The target is Hydrolase of X-linked nucleoside diphosphate N terminal, from Halobacteria.

Target sequence: MDRGLQRRREEAAGRGIAILELLDELRVIAQNGIEYSDGPQNAYDRQRYERVLELVTDYYGRALDAPPTAVRESLRGEVGHVSAKVGAVGAVFDDEGNVLTMERAESGQWALPGGYVDPNESAEEAVVREIREETGLDVEPVELVDVYSLAPGEEGNPHSIVNVVYRCRVRGGELRLSHEGTDLTHRDPKRLPAEAWHEQNRRYALDAAPSAGSDDPRR

Starting minibinder: MTEEEKMTLRIAEEVLVMALELLRNGGDVDEAALNRLVDFVLKYADYFKPESVETAKVIRKLLEAR

A model of the two together, with the target as the first chain:
């Protein structure tokens, strides 16, 4: 349990402003700005971003009860290290075993609801948020299905992507088409043709499908 | 507010000033992260100096024009 960080997040939320979220956004701006400012012609901009990172580091140390030097070394080690983007995807099945899909306006292909994990949230929190935003449903992740990697350039993405796929159970809400203009329907993942699916979403849906006896606590 | 919280707001305000200068001078910025910072400042506008809120609005307008 990350006792100190969790307690401080709860304290900030209780006062109506999310200071740790602000610190993390400032950190992202500084780290990306340092990356953009590579090269001697950008030294002035780089110095300014490094100044911001130093200030953020000092206040992270105070917020986490950690020595500022240790925090600074950790955050500086992240500069210039591009990592995979993380997505969270949710498989929501109806009583007939059909999975909730969304039609993508750009391609007419079908995908499971999901999106990138934002700073300051877990993948589980992201999948719940994305499903609510895109479909109106309140869900609970009940099983981690698997973690899937897409290499740079794969399926048109210029970055490495890691998708965390959860099977989710409906807790409430009403299924509604979002203002993004997508169609929402439950589909039998075994019958929808492979070319109708966006990217690896067919694989996610098939792997997420509950089997007989899937109520086993290990699942 | 604690001293840490006040200083975090001051850092955010300094970042807004820096970002505005970079945008006006053609410097590189992370537009997505900057838009999220602007969203945060406008959401919690009562906690920031009025001129910082105005800077955030100018930044939003400049980003929309790109």
């Amino acid at each position: 349990m990350d006792r100190g960080l969790q307690r401080r997040r709860e304290e900030a939320a209780g006062r109506g402003i999310a200071i740790l979220e602000l610190l993390d956004e400032l950190r992202v701006i500084a780290q990306n700005g340092i990356e953009y400012s590579d090269g001697p012609q950008n030294a002035y901009d780089r110095q300014r971003y490094e100044r911001v990172l130093e200030l953020v580091t000092d206040y992270y140390g105070r917020a986490l009860d950690a020595p500022p030097t240790a925090v600074r070394e950790s955050l500086r080690g992240e500069v210039g290290h591009v990592s995979a983007k993380v997505g969270a995807v949710g498989a929501v099945f109806d009583d007939e075993g059909n999975v909730l899909t969304m039609e993508r306006a750009e391609s007419g292909q079908w995908a499971l609801p999901g999106g990138y994990v934002d700073p300051n949230e877990s993948a589980e929190e992201a999948v719940v948020r994305e499903i609510r935003e895109e479909t109106g449903l309140d869900v609970e992740p009940v099983e981690l299905v698997d973690v899937y990697s897409l290499a740079p350039g794969e399926e048109g993405n210029p970055h490495s992507i890691v998708n965390v796929v959860y099977r989710c159970r409906v807790r409430g809400g009403e299924l509604r088409l979002s203002h993004e203009g997508t169609d929402l329907t439950h589909r039998d993942p075994k019958r929808l043709p492979a070319e109708a699916w966006h990217e690896q979403n067919r694989r996610y849906a098939l792997d997420a499908a509950p089997s007989a006896g899937s109520d086993d606590p290990r699942r | 507010m604690t001293e840490e919280e006040k200083m975090t707001l001051r850092i955010a305000e300094e970042v807004l000033v820096m970002a505005l200068e970079l945008l006006r001078n053609g410097g590189d910025v992370d537009e997505a992260a900057l838009n999220r910072l602007v969203d945060f400042v406008l959401k919690y506008a009562d906690y920031f100096k009025p001129e910082s809120v105005e800077t955030a609005k100018v930044i939003r307008k400049l980003l929309e024009a790109r």

All structures and outcomes here are computed predictions, not experimental measurements.

## Step 1

Do the binder mutations M18->E, E21->D and A32->N leave binding intact?

No, they impair predicted binding, and the starting design remains the current lead. In it, M18 lies against target R48 and Y49, E21 forms a salt bridge with target R48, and A32 has no steady partner. The variant cannot be placed reliably on the target, and this step alone cannot single out a cause.

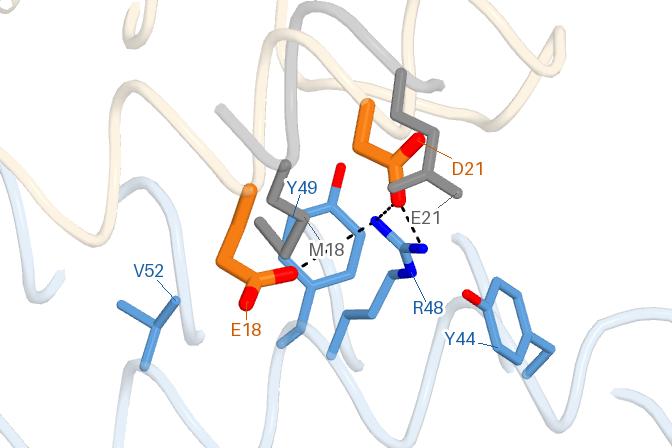
M18->E and E21->D near target R48, Y49 and V52, with old side chains gray, new ones orange and target residues blue. Dashes in these pictures mark polar contacts in a single prediction; the text goes by what most predictions agree on, which may be fewer bonds.

## Step 2

Could you help me understand how E21->D and L22->R affect recognition of the target?

Predicted recognition looks essentially the same, so neither mutation is kept. The shorter D21 loses the salt bridge to target R48. Meanwhile, R22 trades leucine's packing against target D45 and Y49 for a salt bridge to D45 and a hydrogen bond to the backbone of target Y36. Loss and gain may cancel.

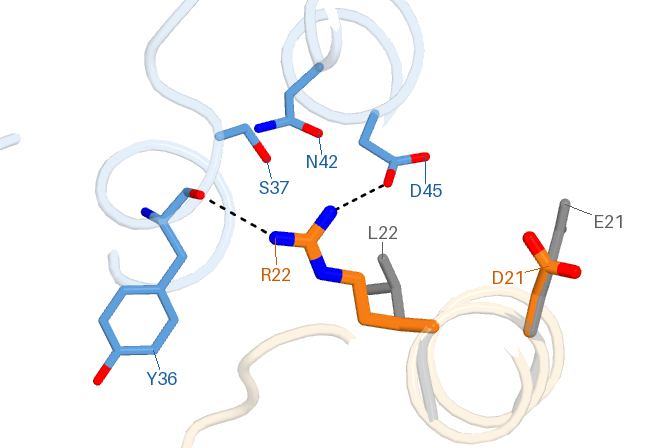
L22->R and E21->D with target Y36, S37, N42 and D45.

## Step 3

Would T2->S with D30->N be a gain or a loss for binding?

A predicted loss. Binder T2 has no lasting contact, whereas D30, in the loop between the helices, hydrogen-bonds to target N32 and rests against it and Y36. That makes D30 the likelier cause, though the mutations are not separated and the variant's position is uncertain.

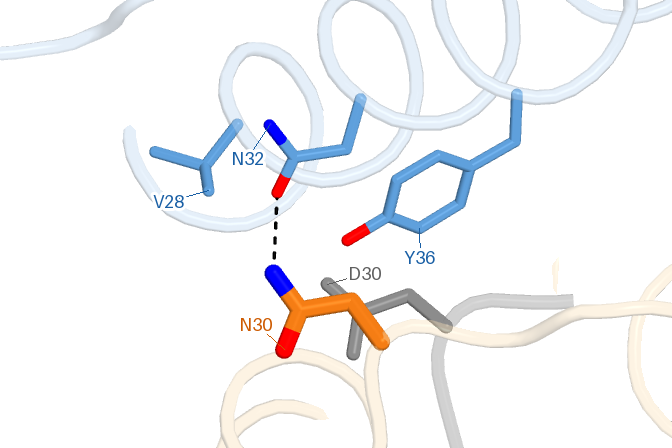
D30->N beside target V28, N32 and Y36.

## Step 4

Is binding preserved with A12->P and E21->H?

No, modelled binding worsens, and no dependable arrangement emerges. In the current lead, A12 sits against target L22 and L26. Proline lacks the backbone amide hydrogen a helix needs and may distort the binder's first helix, while histidine probably gives up the salt bridge to target R48.

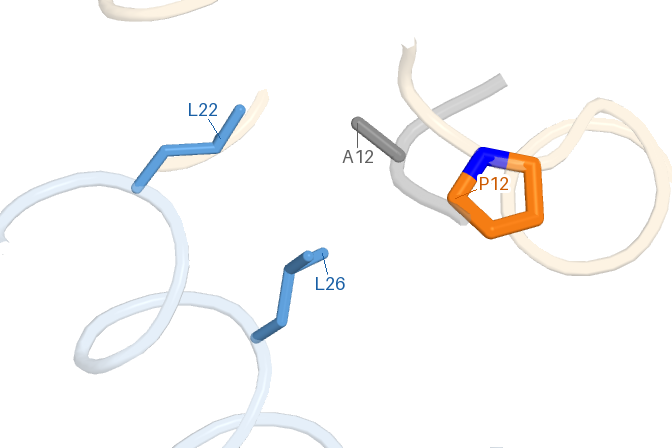
A12->P, overlaid on the earlier pose, with target L22 and L26.

## Step 5

What does M18->E alone do to recognition?

Predicted recognition suffers, so this part of step 1 is harmful by itself. Methionine offers target R48 and Y49 a flexible, nonpolar surface. Glutamate might seem a natural partner for arginine, but the result suggests that packing matters more here. There is no trustworthy model of the variant complex to confirm this.

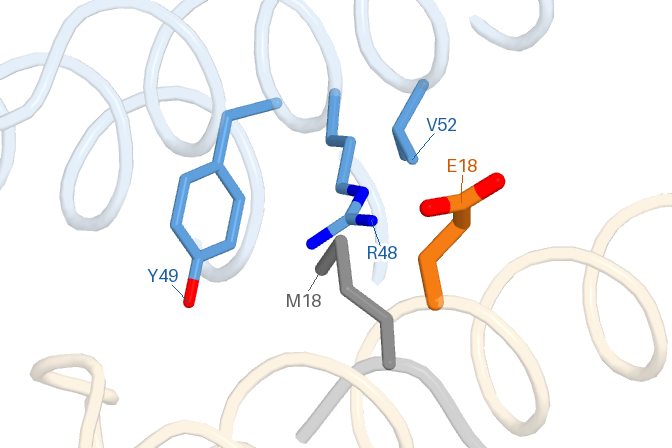
M18->E near target R48, Y49 and V52.

## Step 6

Would I11->V with A19->Q be a gain or a loss?

A large predicted gain, and this variant becomes the current lead. The smaller V11 keeps isoleucine's contacts with target L26 and L55 but not Y59. Where A19 has no steady contact, Q19 reaches target Y49 with a hydrogen bond. That bond is a plausible reason, although valine may also fit better, and neither mutation is tried alone.

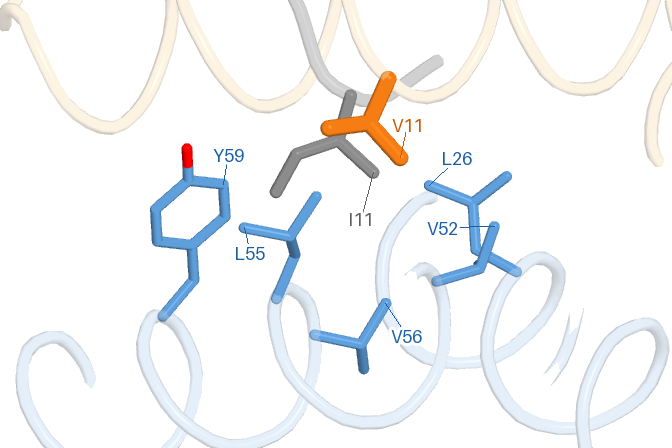
I11->V among target L26, V52, L55, V56 and Y59.

## Step 7

Does L34->F leave binding intact?

No, it severely impairs predicted binding. Binder L34 only grazes target I29, and phenylalanine presses against it. Although binder L9 gains contact with target I19, the Q19 hydrogen bond disappears, as does packing by T8 on target L23 and by M18 on target D45. The bulky ring seems to shift the binder out of place.

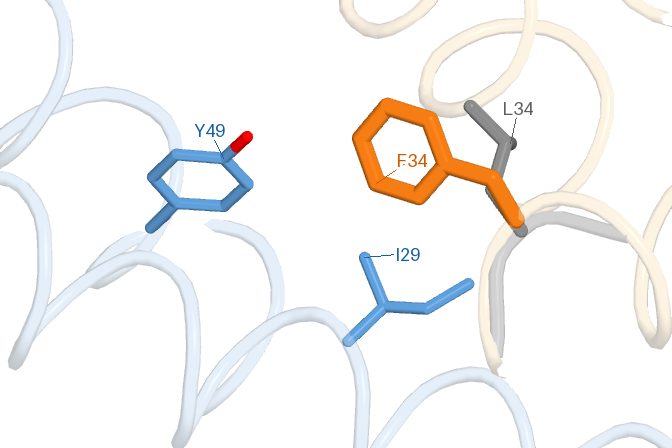
L34->F with target I29 and Y49.

## Step 8

I wonder how M7->F and Y44->F affect recognition of the target?

Recognition suffers in the prediction. F7 reaches target L55, where the current lead's M7 has no consistent partner, but F44 loses tyrosine's contacts with target G16 and I17. The missing hydroxyl may have helped position that ring, though either mutation could be responsible.

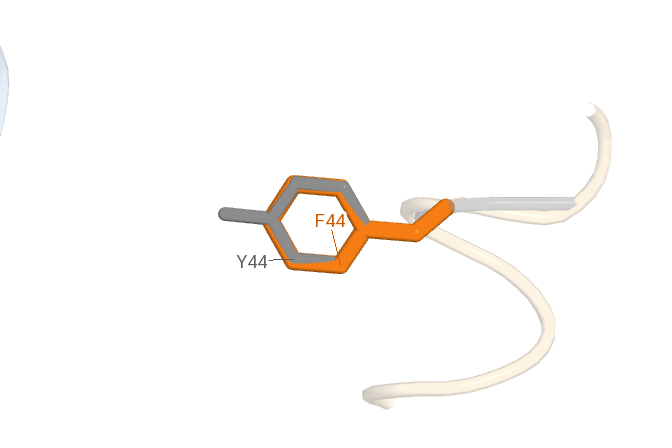
Y44->F, with no target residue close enough to be drawn.

## Step 9

Does binding gain or lose from E21->Y and A33->I?

It is predicted to lose heavily. Tyrosine cannot reproduce binder E21's salt bridge to target R48, and isoleucine adds bulk where A33 already meets target V28. Lost charge pairing and crowding are both possible, but the variant has no clear placement from which to judge.

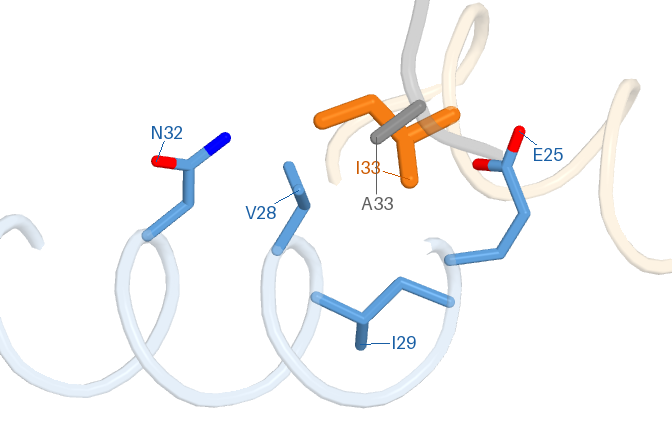
A33->I near target E25, V28, I29 and N32.

## Step 10

Does binding hold up with D30->I?

No, predicted binding falls sharply. I30 still touches target N32 but loses the hydrogen bond to it and the contact with target Y36. Binder D28 also leaves Y36, and M18 leaves target D45. Together with step 3, this suggests that aspartate's charged, hydrogen-bond-accepting group helps seat the loop.

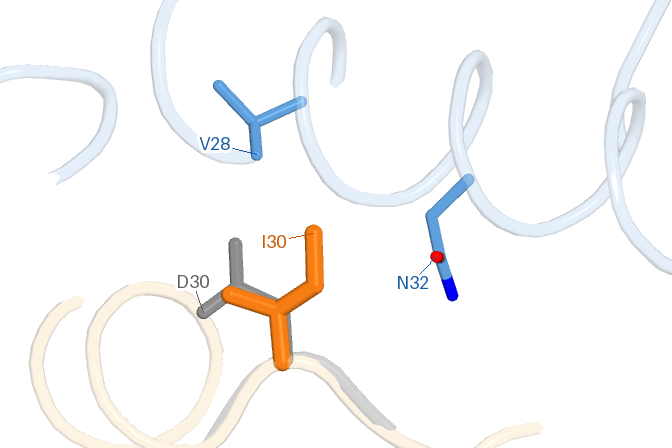
D30->I beside target V28 and N32.

## Step 11

How well is the target recognised after E5->F, M18->V and R36->N?

Far less well, by prediction, with no convincing bound structure. In the current lead, E5 and R36 form salt bridges with target R15 and E25 respectively, while M18 lies along target D45, R48 and Y49. The mutations remove both charges and shorten the side chain at 18, and any of these could contribute.

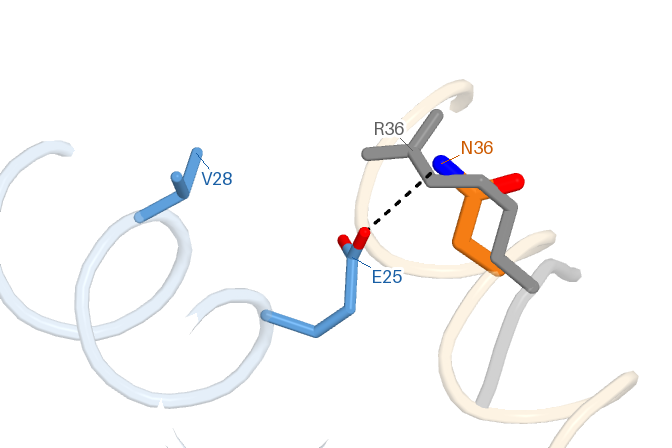
R36->N near target E25 and V28.

## Step 12

Would T8->F be a gain or a loss for binding?

A computed loss. Binder T8 nestles against target I19, L22 and L23, whereas F8 keeps L23 and reaches L55, V56 and Y59. Binder Q19 picks up target I29, but E4, E5 and V15 lose interactions with target R62, R15 and V52 respectively. Making room for the ring apparently costs more than it returns.

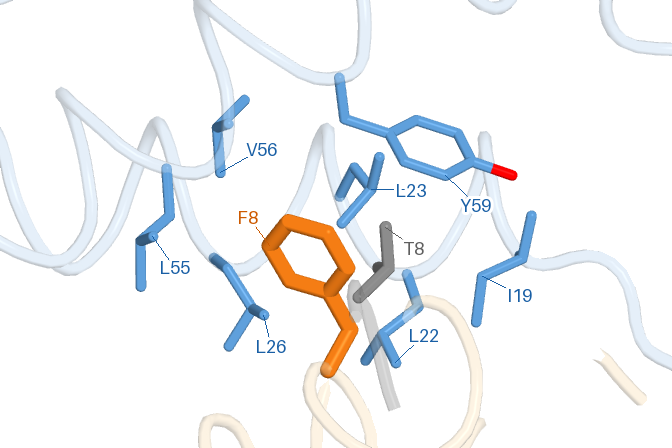
T8->F among target I19, L22, L23, L55, V56 and Y59.

## Step 13

Does D28->Y leave binding intact?

Yes, and it improves predicted binding, so Y28 joins V11 and Q19 in the current lead. Aspartate touches only target Y36, while tyrosine covers target N32, G33 and Y36 and makes a backbone hydrogen bond to target Y49. Binder V11 also reaches target Y59. The broader packing appears to outweigh the loss of E5's salt bridge and of contacts from M18 to target D45 and D30 to target Y36.

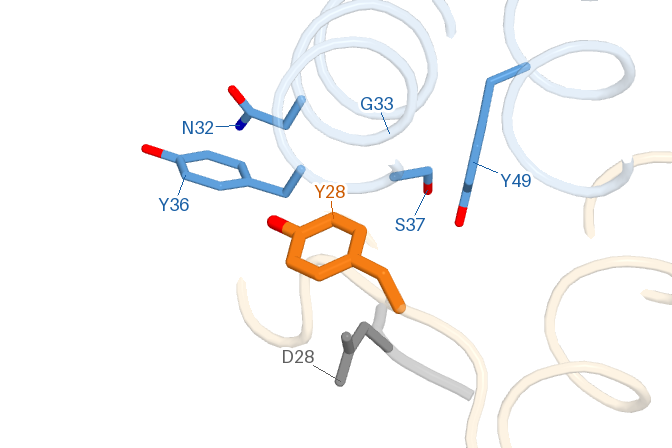
D28->Y with target N32, G33, Y36 and Y49.

## Step 14

Could you explain the effect of L22->D on recognition?

Predicted recognition suffers badly. Binder L22 rests on target D45 and Y49. Aspartate hydrogen-bonds to Y49 but puts a negative charge beside D45. Binder Q19 gains target I29, yet Y28 loses its backbone hydrogen bond and its hold on target N32 and G33. Repulsion is the likely cause, consistent with arginine being tolerated in step 2.

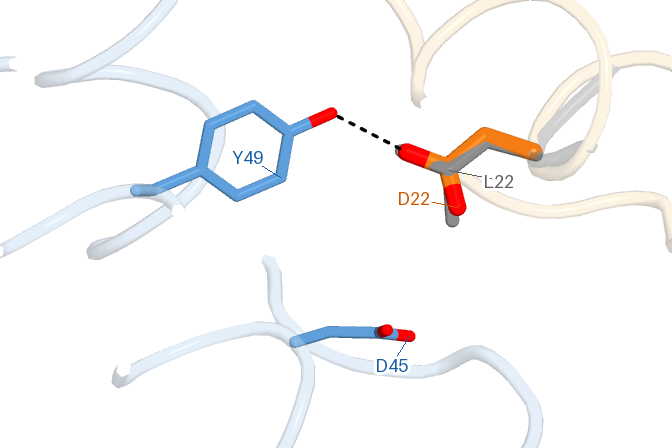
L22->D beside target D45 and Y49.

## Step 15

Do V15->A, Q19->R and Y47->F add up to a gain or a loss?

A large predicted loss, leaving the binder's position unresolved. Alanine probably underfills the space V15 occupies against target L26, I29 and V52, and arginine may not preserve Q19's hydrogen bond to target Y49. Binder Y47, which touches target I17, loses its hydroxyl. The effects cannot be separated.

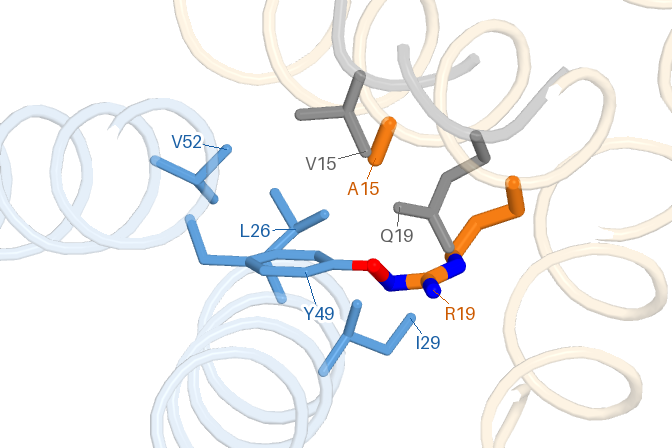
Q19->R and V15->A with target L26, I29, Y49 and V52.

## Step 16

Is binding preserved with E4->L, F40->L and Y47->W?

Yes, and predicted binding improves, so all three are carried forward. L4 adds target Y59 and A63 to glutamate's contact with R62. L40 keeps target E21 and L22 and trades I17 and A18 for E25, while W47 moves from target I17 to R15 and A18. Binder M1 and E5 now meet target R15, restoring E5's salt bridge, though Y44 leaves target I17. Better nonpolar packing may explain the gain, but no single mutation can be credited.

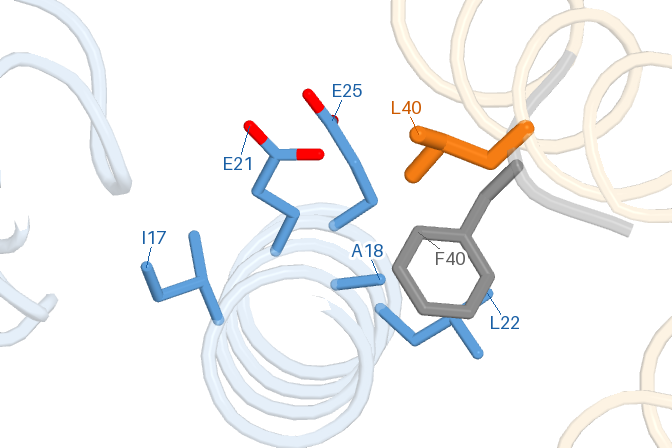
F40->L near target I17, A18, E21, L22 and E25.

## The resulting design

The best design combines E4->L, I11->V, A19->Q, D28->Y, F40->L and Y47->W. Its interface is modelled with confidence, and it is predicted to bind far better than the start.

Final sequence: MTELEKMTLRVAEEVLVMQLELLRNGGYVDEAALNRLVDLVLKYADWFKPESVETAKVIRKLLEAR

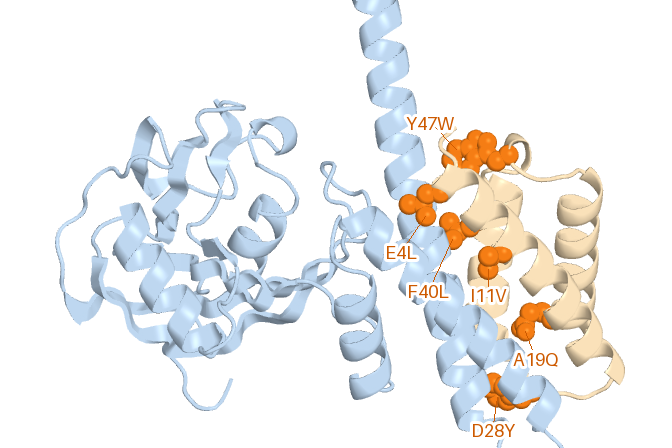
The whole final complex, with the target pale blue, the binder pale orange and side chains that differ from the start as orange spheres.

## What does this target want from a binder?

The predictions favor modestly sized side chains along the binder's first helix, where T8, V11, A12 and V15 cover target I19, L23, L26, V52, L55 and Y59. Binder L4, M18, L37 and L40 extend the nonpolar packing, and the loops accommodate aromatic Y28 and W47.

Around this packing, they favor matched polar partners. Binder E5, E21 and R36 pair with target R15, R48 and E25, while Q19 and D30 hydrogen-bond to target Y49 and N32. Many of these preferences rest on grouped mutations or contacts alone, and only Y28 is an isolated improvement.

The predictions disfavor phenylalanine at binder positions 8 and 34, negative charge at 18 and 22, replacing D30, and probably proline within the first helix. A new contact is best judged together with the contacts it displaces elsewhere.